The target is a histidine kinase from Eubacteriales, possibly a single domain of it.

Target sequence: MSALENGAARLCPERFDFVAFLETVAGRLLIDTPEADFVLEYQLPEHPVYVNTDKGRMEQVLDNLIVNAKHNTSPGGILKLSLLEKEGLLDFSIFNQGTPIPEESLPKIWSKFYRDRNSKYSGSGLGLAIVAQVLGMQHLAYGAENHPGGVTFYFSIPTVK

Starting nanobody (VHH) binder, numbered sequentially along the chain: QVQLVESGGGLVQPGGSLRLSCAASGSDFSRSWMGWYRQAPGKQRELVAHISSRGTTVYADSVKGRFTISRDNAKNTVYLQMNSLKPEDTAVYYCNEFPRRPDGTPVLVGGDDVSWGQGTQVTVSS

In silico complex, binder last:
Amino acid sequence: MSALENGAARLCPERFDFVAFLETVAGRLLIDTPEADFVLEYQLPEHPVYVNTDKGRMEQVLDNLIVNAKHNTSPGGILKLSLLEKEGLLDFSIFNQGTPIPEESLPKIWSKFYRDRNSKYSGSGLGLAIVAQVLGMQHLAYGAENHPGGVTFYFSIPTVK
Amino acid sequence: QVQLVESGGGLVQPGGSLRLSCAASGSDFSRSWMGWYRQAPGKQRELVAHISSRGTTVYADSVKGRFTISRDNAKNTVYLQMNSLKPEDTAVYYCNEFPRRPDGTPVLVGGDDVSWGQGTQVTVSS
């Protein structure tokens, strides 16, 4: 019997194929939303791309970003997952068609207990705060960007061989 | 233009097994993501198993541990091995690939961008 002292506050990095990891998340999204009213799109590399990060924490990040995107996608609108390789980096983004985030709110959406009275998800300020906490713990770049008709959330992960 | 031919359905008793096949033509099968769907009378079509072009698989909780999706890119064929069948598995089963937009982006939609085959009937009854 071991008394584990390394709870949720510790990072447990491992090497894994992030493309396969995201494919699993996308497949779960498809299965778990049988009455989906959005169009799922994705653009992923055809080959493995390896990273060395805490896989469980990154699943938590993706789950929170996907919940946010599903909640804020307009009925029948597009939800898009993308991975783009750059030299030494893998750029993830998730786009949803919907109401853009007010410009004055963009820096605030990552704070604990943030509430935007125009936001359609109640009590959901913790989801983006969790994303910021996990990505910040691993020193990963992240952000959000408005587009005509939608919002993109993104982060970058260093790749490994 | 994708053409899909499902086969392997039939009548089985509870606890039985069936292996479904889906032959695809007119597509870039080796780069396609494939799924098995089912539709019971009066119900919406639901995705029960998914396999990526690279072989990553995901299953609905209702079939996990009982169904196995696989693919053979040399034969342009995707399979669904169904074990421990239950009356609740009774449905018409369809396979489909996830279409690509002209820029290569796959499209997963609940309808119009995907051509369906005729399906294969699976009936599980005592």

Every structure here is modelled, and every effect on binding comes from a computed interface score rather than an experiment.

## Candidate 1: positions 31, 50 and 58

The binder takes p.Arg31His, p.His50Tyr and p.Val58Asp, and comes out far behind the starting design in the prediction. Its Val58, in CDR2, originally lies against the target's helical residues Thr24, Gly27, Arg28 and Ile31, while its His50 grazes target Gly27 and its Arg31 has no stable partner. The candidate cannot be placed reliably. Burying a carboxylate at position 58 is a plausible cost, but the swaps are not separated.

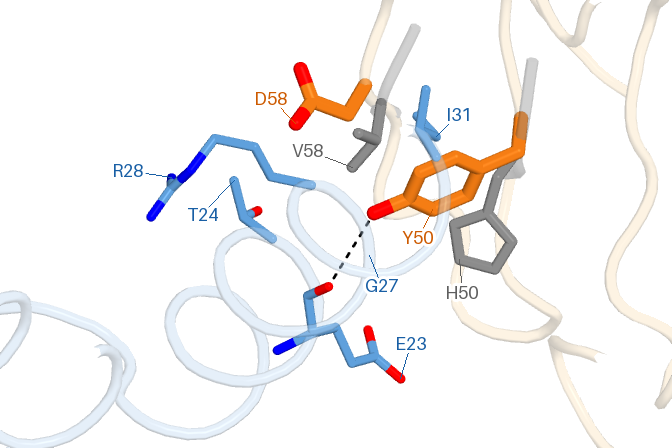
The swaps p.Val58Asp and p.His50Tyr beside target Glu23, Thr24, Gly27, Arg28 and Ile31, with old side chains gray, new ones orange and target residues blue. The close-ups each come from a single predicted structure, whose polar contacts are dashed; a bond that most other predictions lack is treated as absent in the text.

## Candidate 2: positions 54, 59 and 108

Together, p.Arg54Tyr, p.Tyr59Arg and p.Leu108Phe are expected to hurt badly. In the starting binder, Arg54 forms salt bridges with target Asp17 and Glu23, and Tyr59 skims target Ile31. Leu108, in CDR3, rests on target Leu30 and Leu40 and shares a backbone hydrogen bond with the latter. Without a dependable model of the new complex, the damage cannot be traced to any one swap.

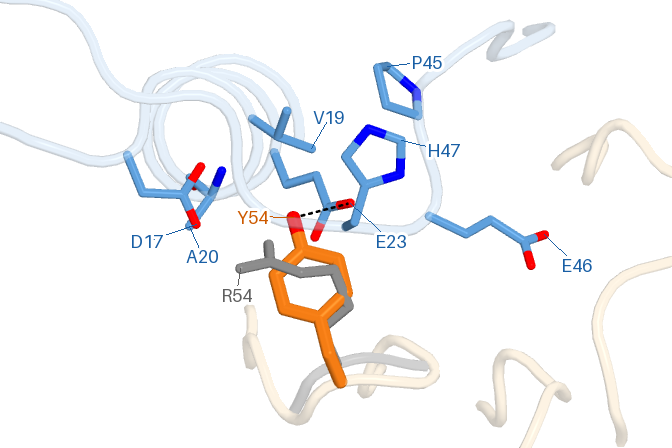
The swap p.Arg54Tyr among target residues including Asp17, Val19, Glu23 and Glu46.

## Candidate 3: positions 31, 53 and 108

With p.Arg31Glu, p.Ser53Leu and p.Leu108His, the binder is inferior to the start by the score. Its Ser53 originally just reaches target Glu46, so leucine may put a greasy group beside a charge, and the new Glu31 adds acid to a binder facing an acidic surface. Both are conjectures, since the binding geometry is uncertain.

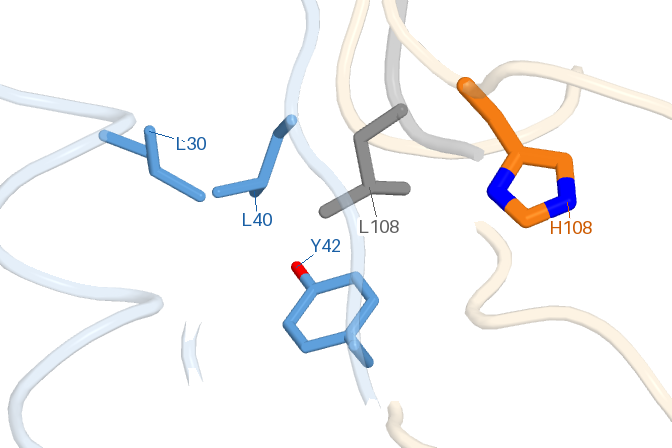
The swap p.Leu108His with target Leu30, Leu40 and Tyr42.

## Candidate 4: positions 53, 100 and 107

Combining p.Ser53Ile, p.Arg100Phe and p.Val107Arg leaves the candidate far behind in the prediction, so the starting design remains the current lead. Binder Ser53 and Val107 make only glancing contacts, the latter with target Val39 and Leu40, and binder Arg100 makes no lasting one. These sparse contacts do not explain the loss, and no trustworthy arrangement emerges for the replacements.

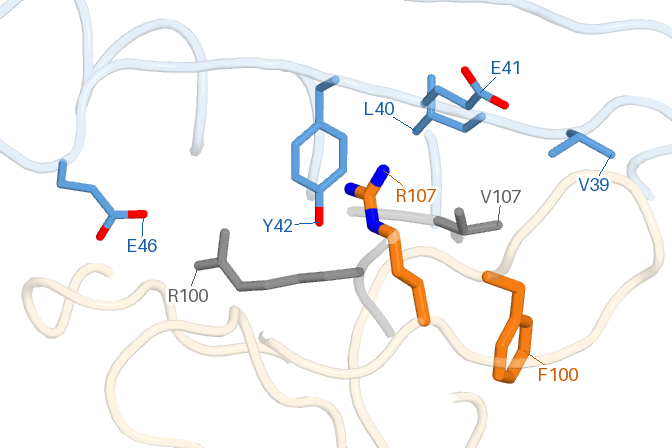
The swaps p.Val107Arg and p.Arg100Phe, laid onto the earlier design's pose, with target Val39 to Tyr42 and Glu46.

## Candidate 5: position 56

The single CDR2 swap p.Thr56Val comes out ahead in the prediction. Threonine hydrogen-bonds to target Glu23 and lies against it and Thr24. Valine, similar in shape but with a methyl replacing the hydroxyl, gives up the bond, keeps both neighbours and also reaches target Ala20. Nonpolar contact with this helix appears to be worth more than a hydrogen bond for which water competes. This becomes the current lead.

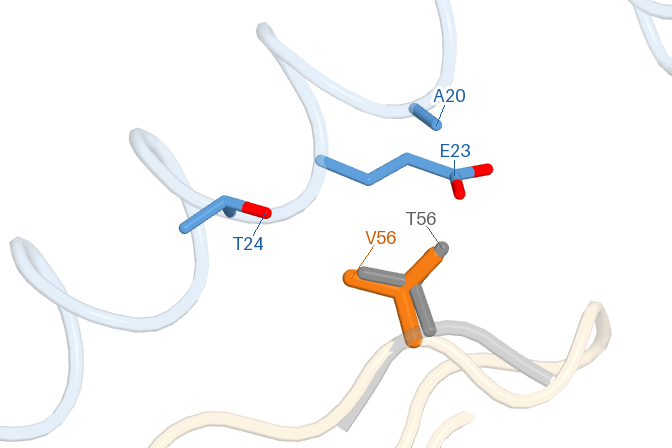
The swap p.Thr56Val against target Ala20, Glu23 and Thr24.

## Candidate 6: positions 52, 56 and 101

The set p.Ser52Leu, p.Val56Gln and p.Arg101Val is far inferior by the score. Binder Leu52 leans on target Glu23, but Gln56 retains only target Thr24. Val101 loses arginine's salt bridge to target Glu41, although it touches Glu41, Gln43 and Lys80 and bonds to the backbone of Tyr42. The whole binder shifts: its Trp33 gains hydrogen bonds, while its Leu47 and Val58 leave target Leu30 and Thr24, respectively. The new contacts apparently cannot repay a looser fit on the helix.

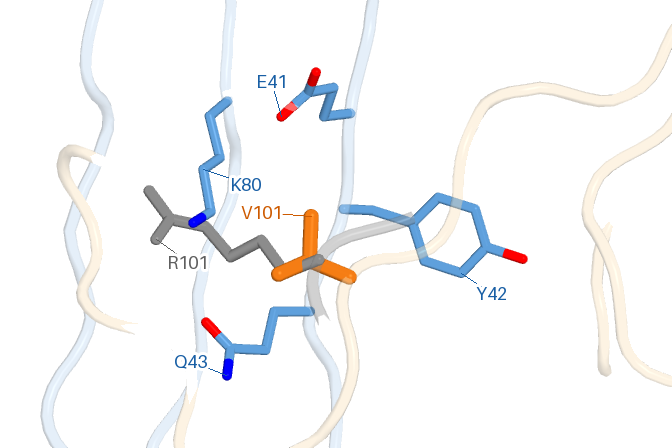
The swap p.Arg101Val, with the old binder laid onto the new pose, near target Glu41, Tyr42, Gln43 and Lys80.

## Candidate 7: position 98

On its own, p.Phe98Val in CDR3 is expected to hurt. Both side chains touch target Leu30, so the partner is unchanged. The likely difference is coverage, since a small branched group buries less of a hydrophobic surface than a phenyl ring does. Phe98 stays.

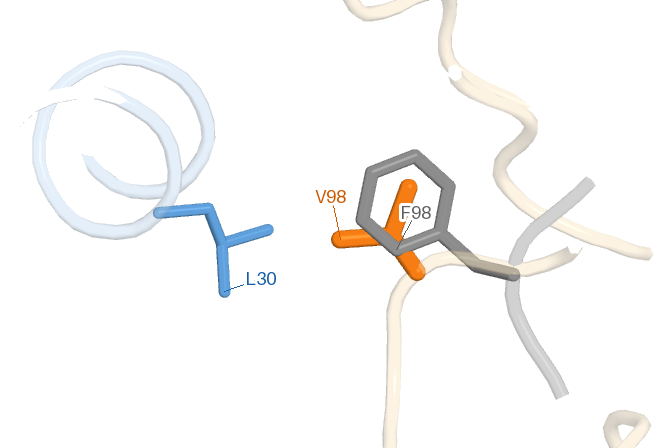
The swap p.Phe98Val next to target Leu30.

## Candidate 8: position 106

Also in CDR3, p.Pro106Leu proves superior by the score. Proline merely rests against target Tyr42, a strand residue, whereas leucine forms a main-chain hydrogen bond with it. Proline lacks an amide hydrogen and restricts the backbone, so replacing it plausibly lets the loop pair with the strand. Binder Trp33 and Gln44 lose touch with target Ala26 and Glu35, respectively, but Leu106 joins Val56 in the current lead.

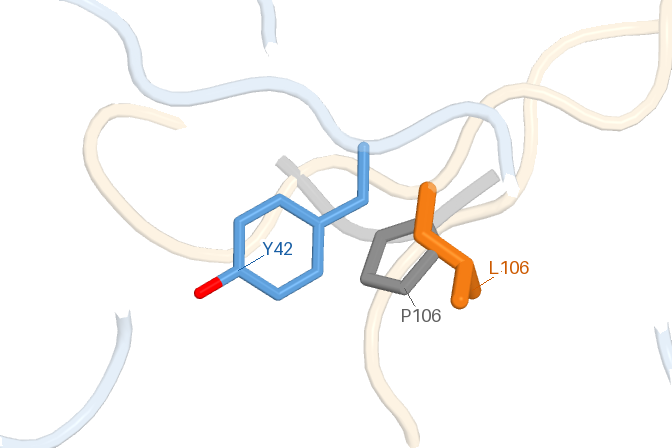
The swap p.Pro106Leu beside target Tyr42.

## Candidate 9: positions 56 and 108

The pair p.Val56Ile and p.Leu108Pro comes out ahead in the prediction. In the current lead, Val56 touches target Ala20 and Glu23, and the longer isoleucine reaches Thr24 as well. Pro108 forfeits the backbone hydrogen bond to target Leu40, but adds Leu30 to its contacts with Leu40 and Tyr42. Broader nonpolar contact at either site could account for the gain. Both swaps are carried forward.

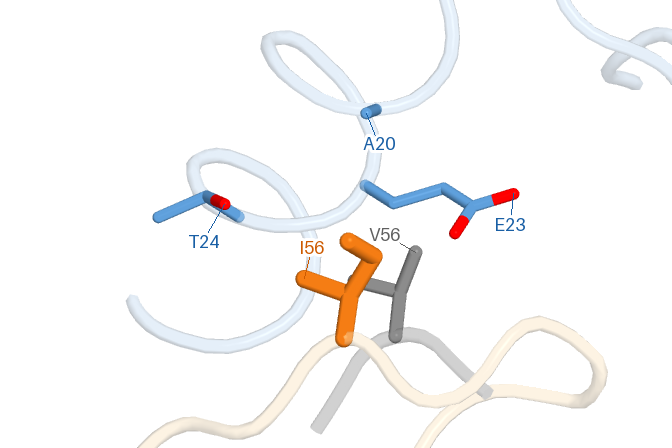
The swap p.Val56Ile with target Ala20, Glu23 and Thr24.

## Candidate 10: position 59

With p.Tyr59Gly, the prediction is essentially unchanged. The binder's tyrosine only brushes target Ile31, and glycine instead makes a hydrogen bond through its backbone to target Arg28. The ring seems dispensable, but the current lead stands.

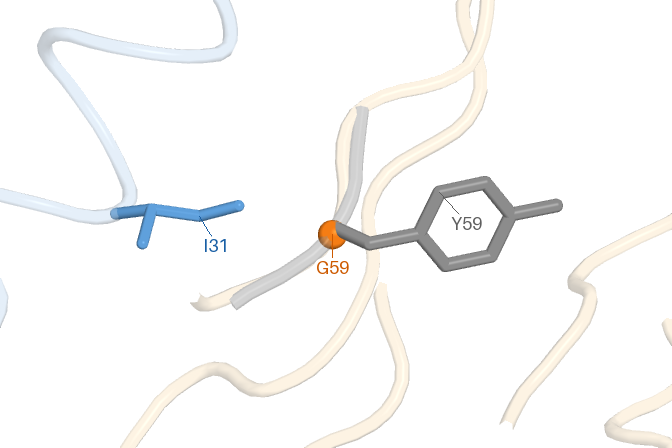
The swap p.Tyr59Gly near target Ile31.

## Candidate 11: positions 103 and 108

A candidate bearing p.Asp103Gln and p.Pro108Tyr is about level by the score and is not adopted. Binder position 103 loses a backbone hydrogen bond to target Gln43. Tyr108 restores the one to target Leu40 while still covering Leu30 and Leu40. The changes may cancel, or neither may matter much.

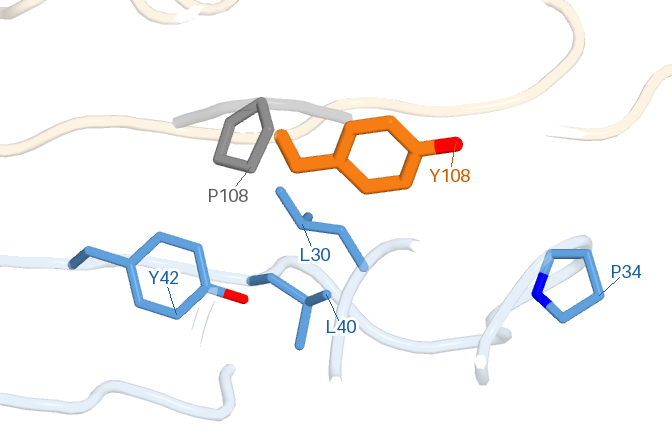
The swap p.Pro108Tyr among target Leu30, Pro34, Leu40 and Tyr42.

## Candidate 12: position 108

The swap p.Pro108Gly is expected neither to help nor to hurt. Glycine surrenders proline's contacts with target Leu30, Leu40 and Tyr42, but regains the main-chain bond to Leu40. This suggests that the position can contribute through either side chain or backbone. Pro108 is retained.

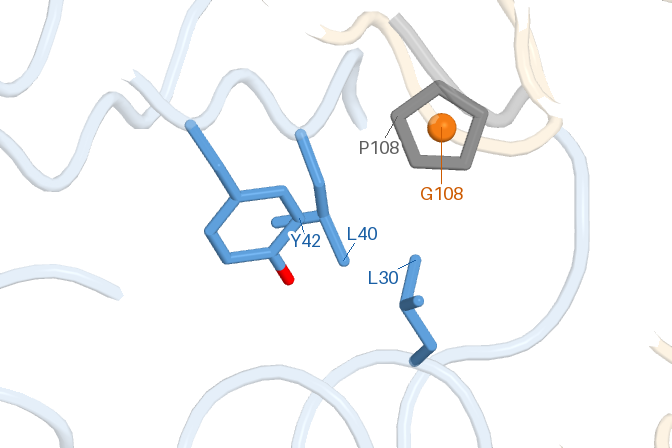
The swap p.Pro108Gly with target Leu30, Leu40 and Tyr42.

## Candidate 13: position 101

Introducing p.Arg101Tyr gives a near tie with the current lead, which is kept. The salt bridge to target Glu41 gives way to a hydrogen bond and close contact with the same residue. Elsewhere, binder His50 meets target Ile31, and binder Arg100 loses a salt bridge to target Glu46. A neutral polar partner for Glu41 appears to serve about as well as a charged one.

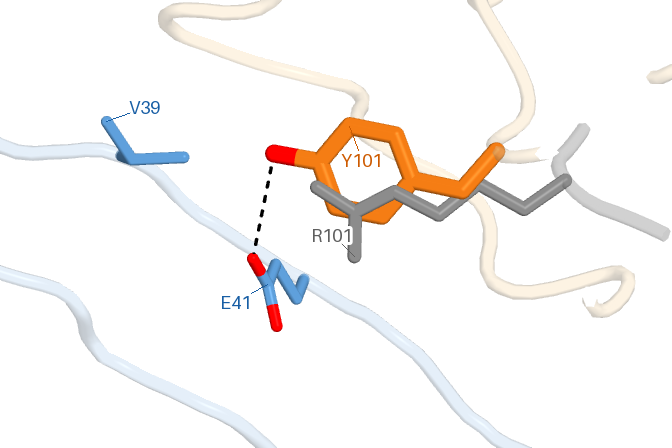
The swap p.Arg101Tyr beside target Val39 and Glu41.

## Candidate 14: position 54

By the score, p.Arg54Gln makes little difference. Arginine pairs with target Asp17 and Glu23 and lies along His47 and Pro48, whereas glutamine hardly engages the target. A salt bridge appears between binder Asp61 and target Arg28 and may compensate; alternatively, surface ion pairs may simply be worth little here. The current lead keeps Arg54.

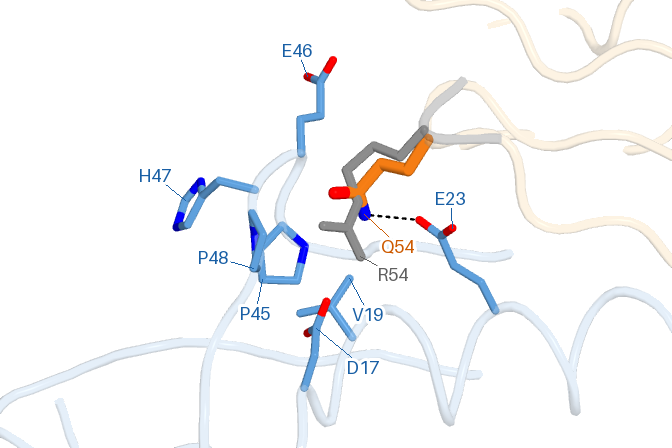
The swap p.Arg54Gln amid target residues including Asp17, Glu23, Glu46, His47 and Pro48.

## Candidate 15: positions 105, 107 and 109

The CDR3 swaps p.Thr105Val, p.Val107Ser and p.Val109Leu are together expected to help. Where Thr105 touches only target Glu41, valine also reaches Gln43 and Lys80. Ser107 turns a marginal contact into a hydrogen bond with target Glu41, and Leu109 settles onto target Val39.

Neighbouring binder residues adjust: Trp33 trades target Glu23 for Leu30, Phe98 gains target Tyr42, and Pro108 moves from target Leu40 and Tyr42 to Val39. The loop seems to match the strand's chemistry more closely, though no swap can be credited alone. All three enter the current lead.

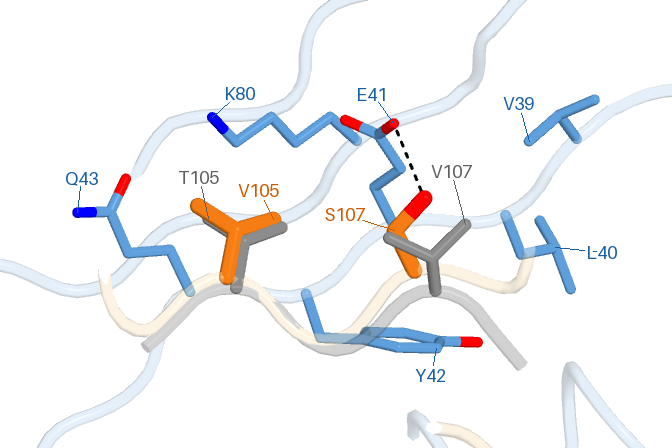
The swaps p.Thr105Val and p.Val107Ser along target Val39 to Gln43 and Lys80.

## Candidate 16: positions 98 and 105

Pairing p.Phe98Glu with the reversion p.Val105Thr puts the candidate behind in the prediction. Binder Phe98 covers target Leu30, Leu40 and Tyr42, while glutamate scarcely reaches Leu30. Thr105 lets go of target Gln43 and Lys80, and binder Ser107 loses its hold on target Glu41, though binder Asp103 gains a backbone bond to target Gln43. A charge probably suits the hydrophobic patch poorly, but the reversion may share the blame.

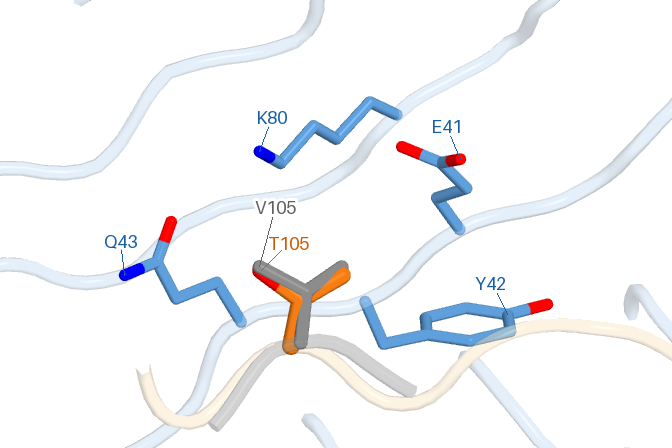
The swap p.Val105Thr with target Glu41, Tyr42, Gln43 and Lys80.

## Candidate 17: positions 33 and 58

With p.Trp33Leu and p.Val58Asn, the binder is far inferior by the score. Its Trp33, in CDR1, spans target Ala26, Leu30, Tyr42 and Leu44, bridging helix and strand, but leucine finds no lasting contact. Asn58 hydrogen-bonds to the target backbone at Glu23 and Arg28, yet of valine's broad packing keeps only Gly27. Binder Leu47 and Phe98 also lose target Leu30. Despite some new contacts elsewhere, the hydrophobic centre appears to come apart, through either swap or both.

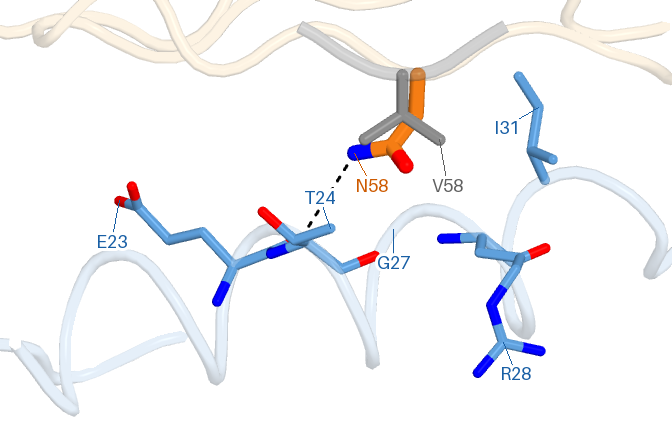
The swap p.Val58Asn against target Glu23, Thr24, Gly27, Arg28 and Ile31.

## Candidate 18: position 31

In CDR1, p.Arg31Ser runs about even with the current lead and is not taken up. Arginine here forms a salt bridge with target Glu46, which serine only grazes. That ion pair seems to add little, perhaps because water solvates both charges well.

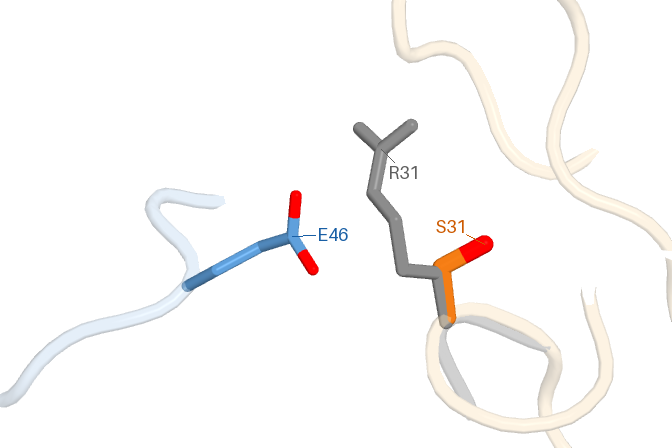
The swap p.Arg31Ser near target Glu46.

## The resulting design

Candidate 15 is the best overall and comes out far ahead of the start in the prediction. It carries p.Thr56Ile, p.Thr105Val, p.Pro106Leu, p.Val107Ser, p.Leu108Pro and p.Val109Leu.

Final sequence: QVQLVESGGGLVQPGGSLRLSCAASGSDFSRSWMGWYRQAPGKQRELVAHISSRGITVYADSVKGRFTISRDNAKNTVYLQMNSLKPEDTAVYYCNEFPRRPDGVLSPLGGDDVSWGQGTQVTVSS

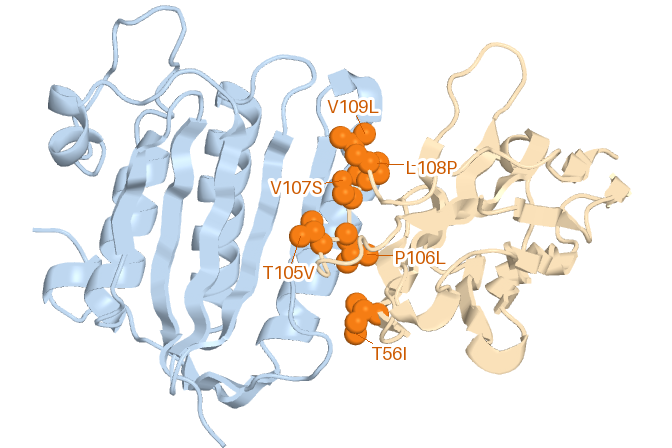
The whole final complex, with the target pale blue, the binder pale orange and side chains that differ from the start as orange spheres.

## What the predictions favor

The predictions favor nonpolar coverage of the target helix from Ala20 to Ile31 and the adjoining Leu40 and Tyr42. On the binder, that means valine or isoleucine at 56 and a large hydrophobic ring at 98, supported by Trp33, Leu47 and Val58. Single swaps back the preferences at 56 and 98, while the evidence for 33 and 58 comes from combinations.

Along the target strand from Val39 to Gln43, they favor a binder residue at 106 whose backbone can bond to target Tyr42. They also favor, as a group, aliphatic side chains at 105 and 109 and a small hydroxyl at 107 facing target Glu41. Binder position 108 is permissive, and the ring at 59 and the arginines at 31, 54 and 101 can each be replaced singly at little predicted cost.

The changes to avoid are shrinking the binder's aromatics at 33 and 98, putting charged or amide side chains at 56, 58 or 98, and blocking the backbone at 106 with proline.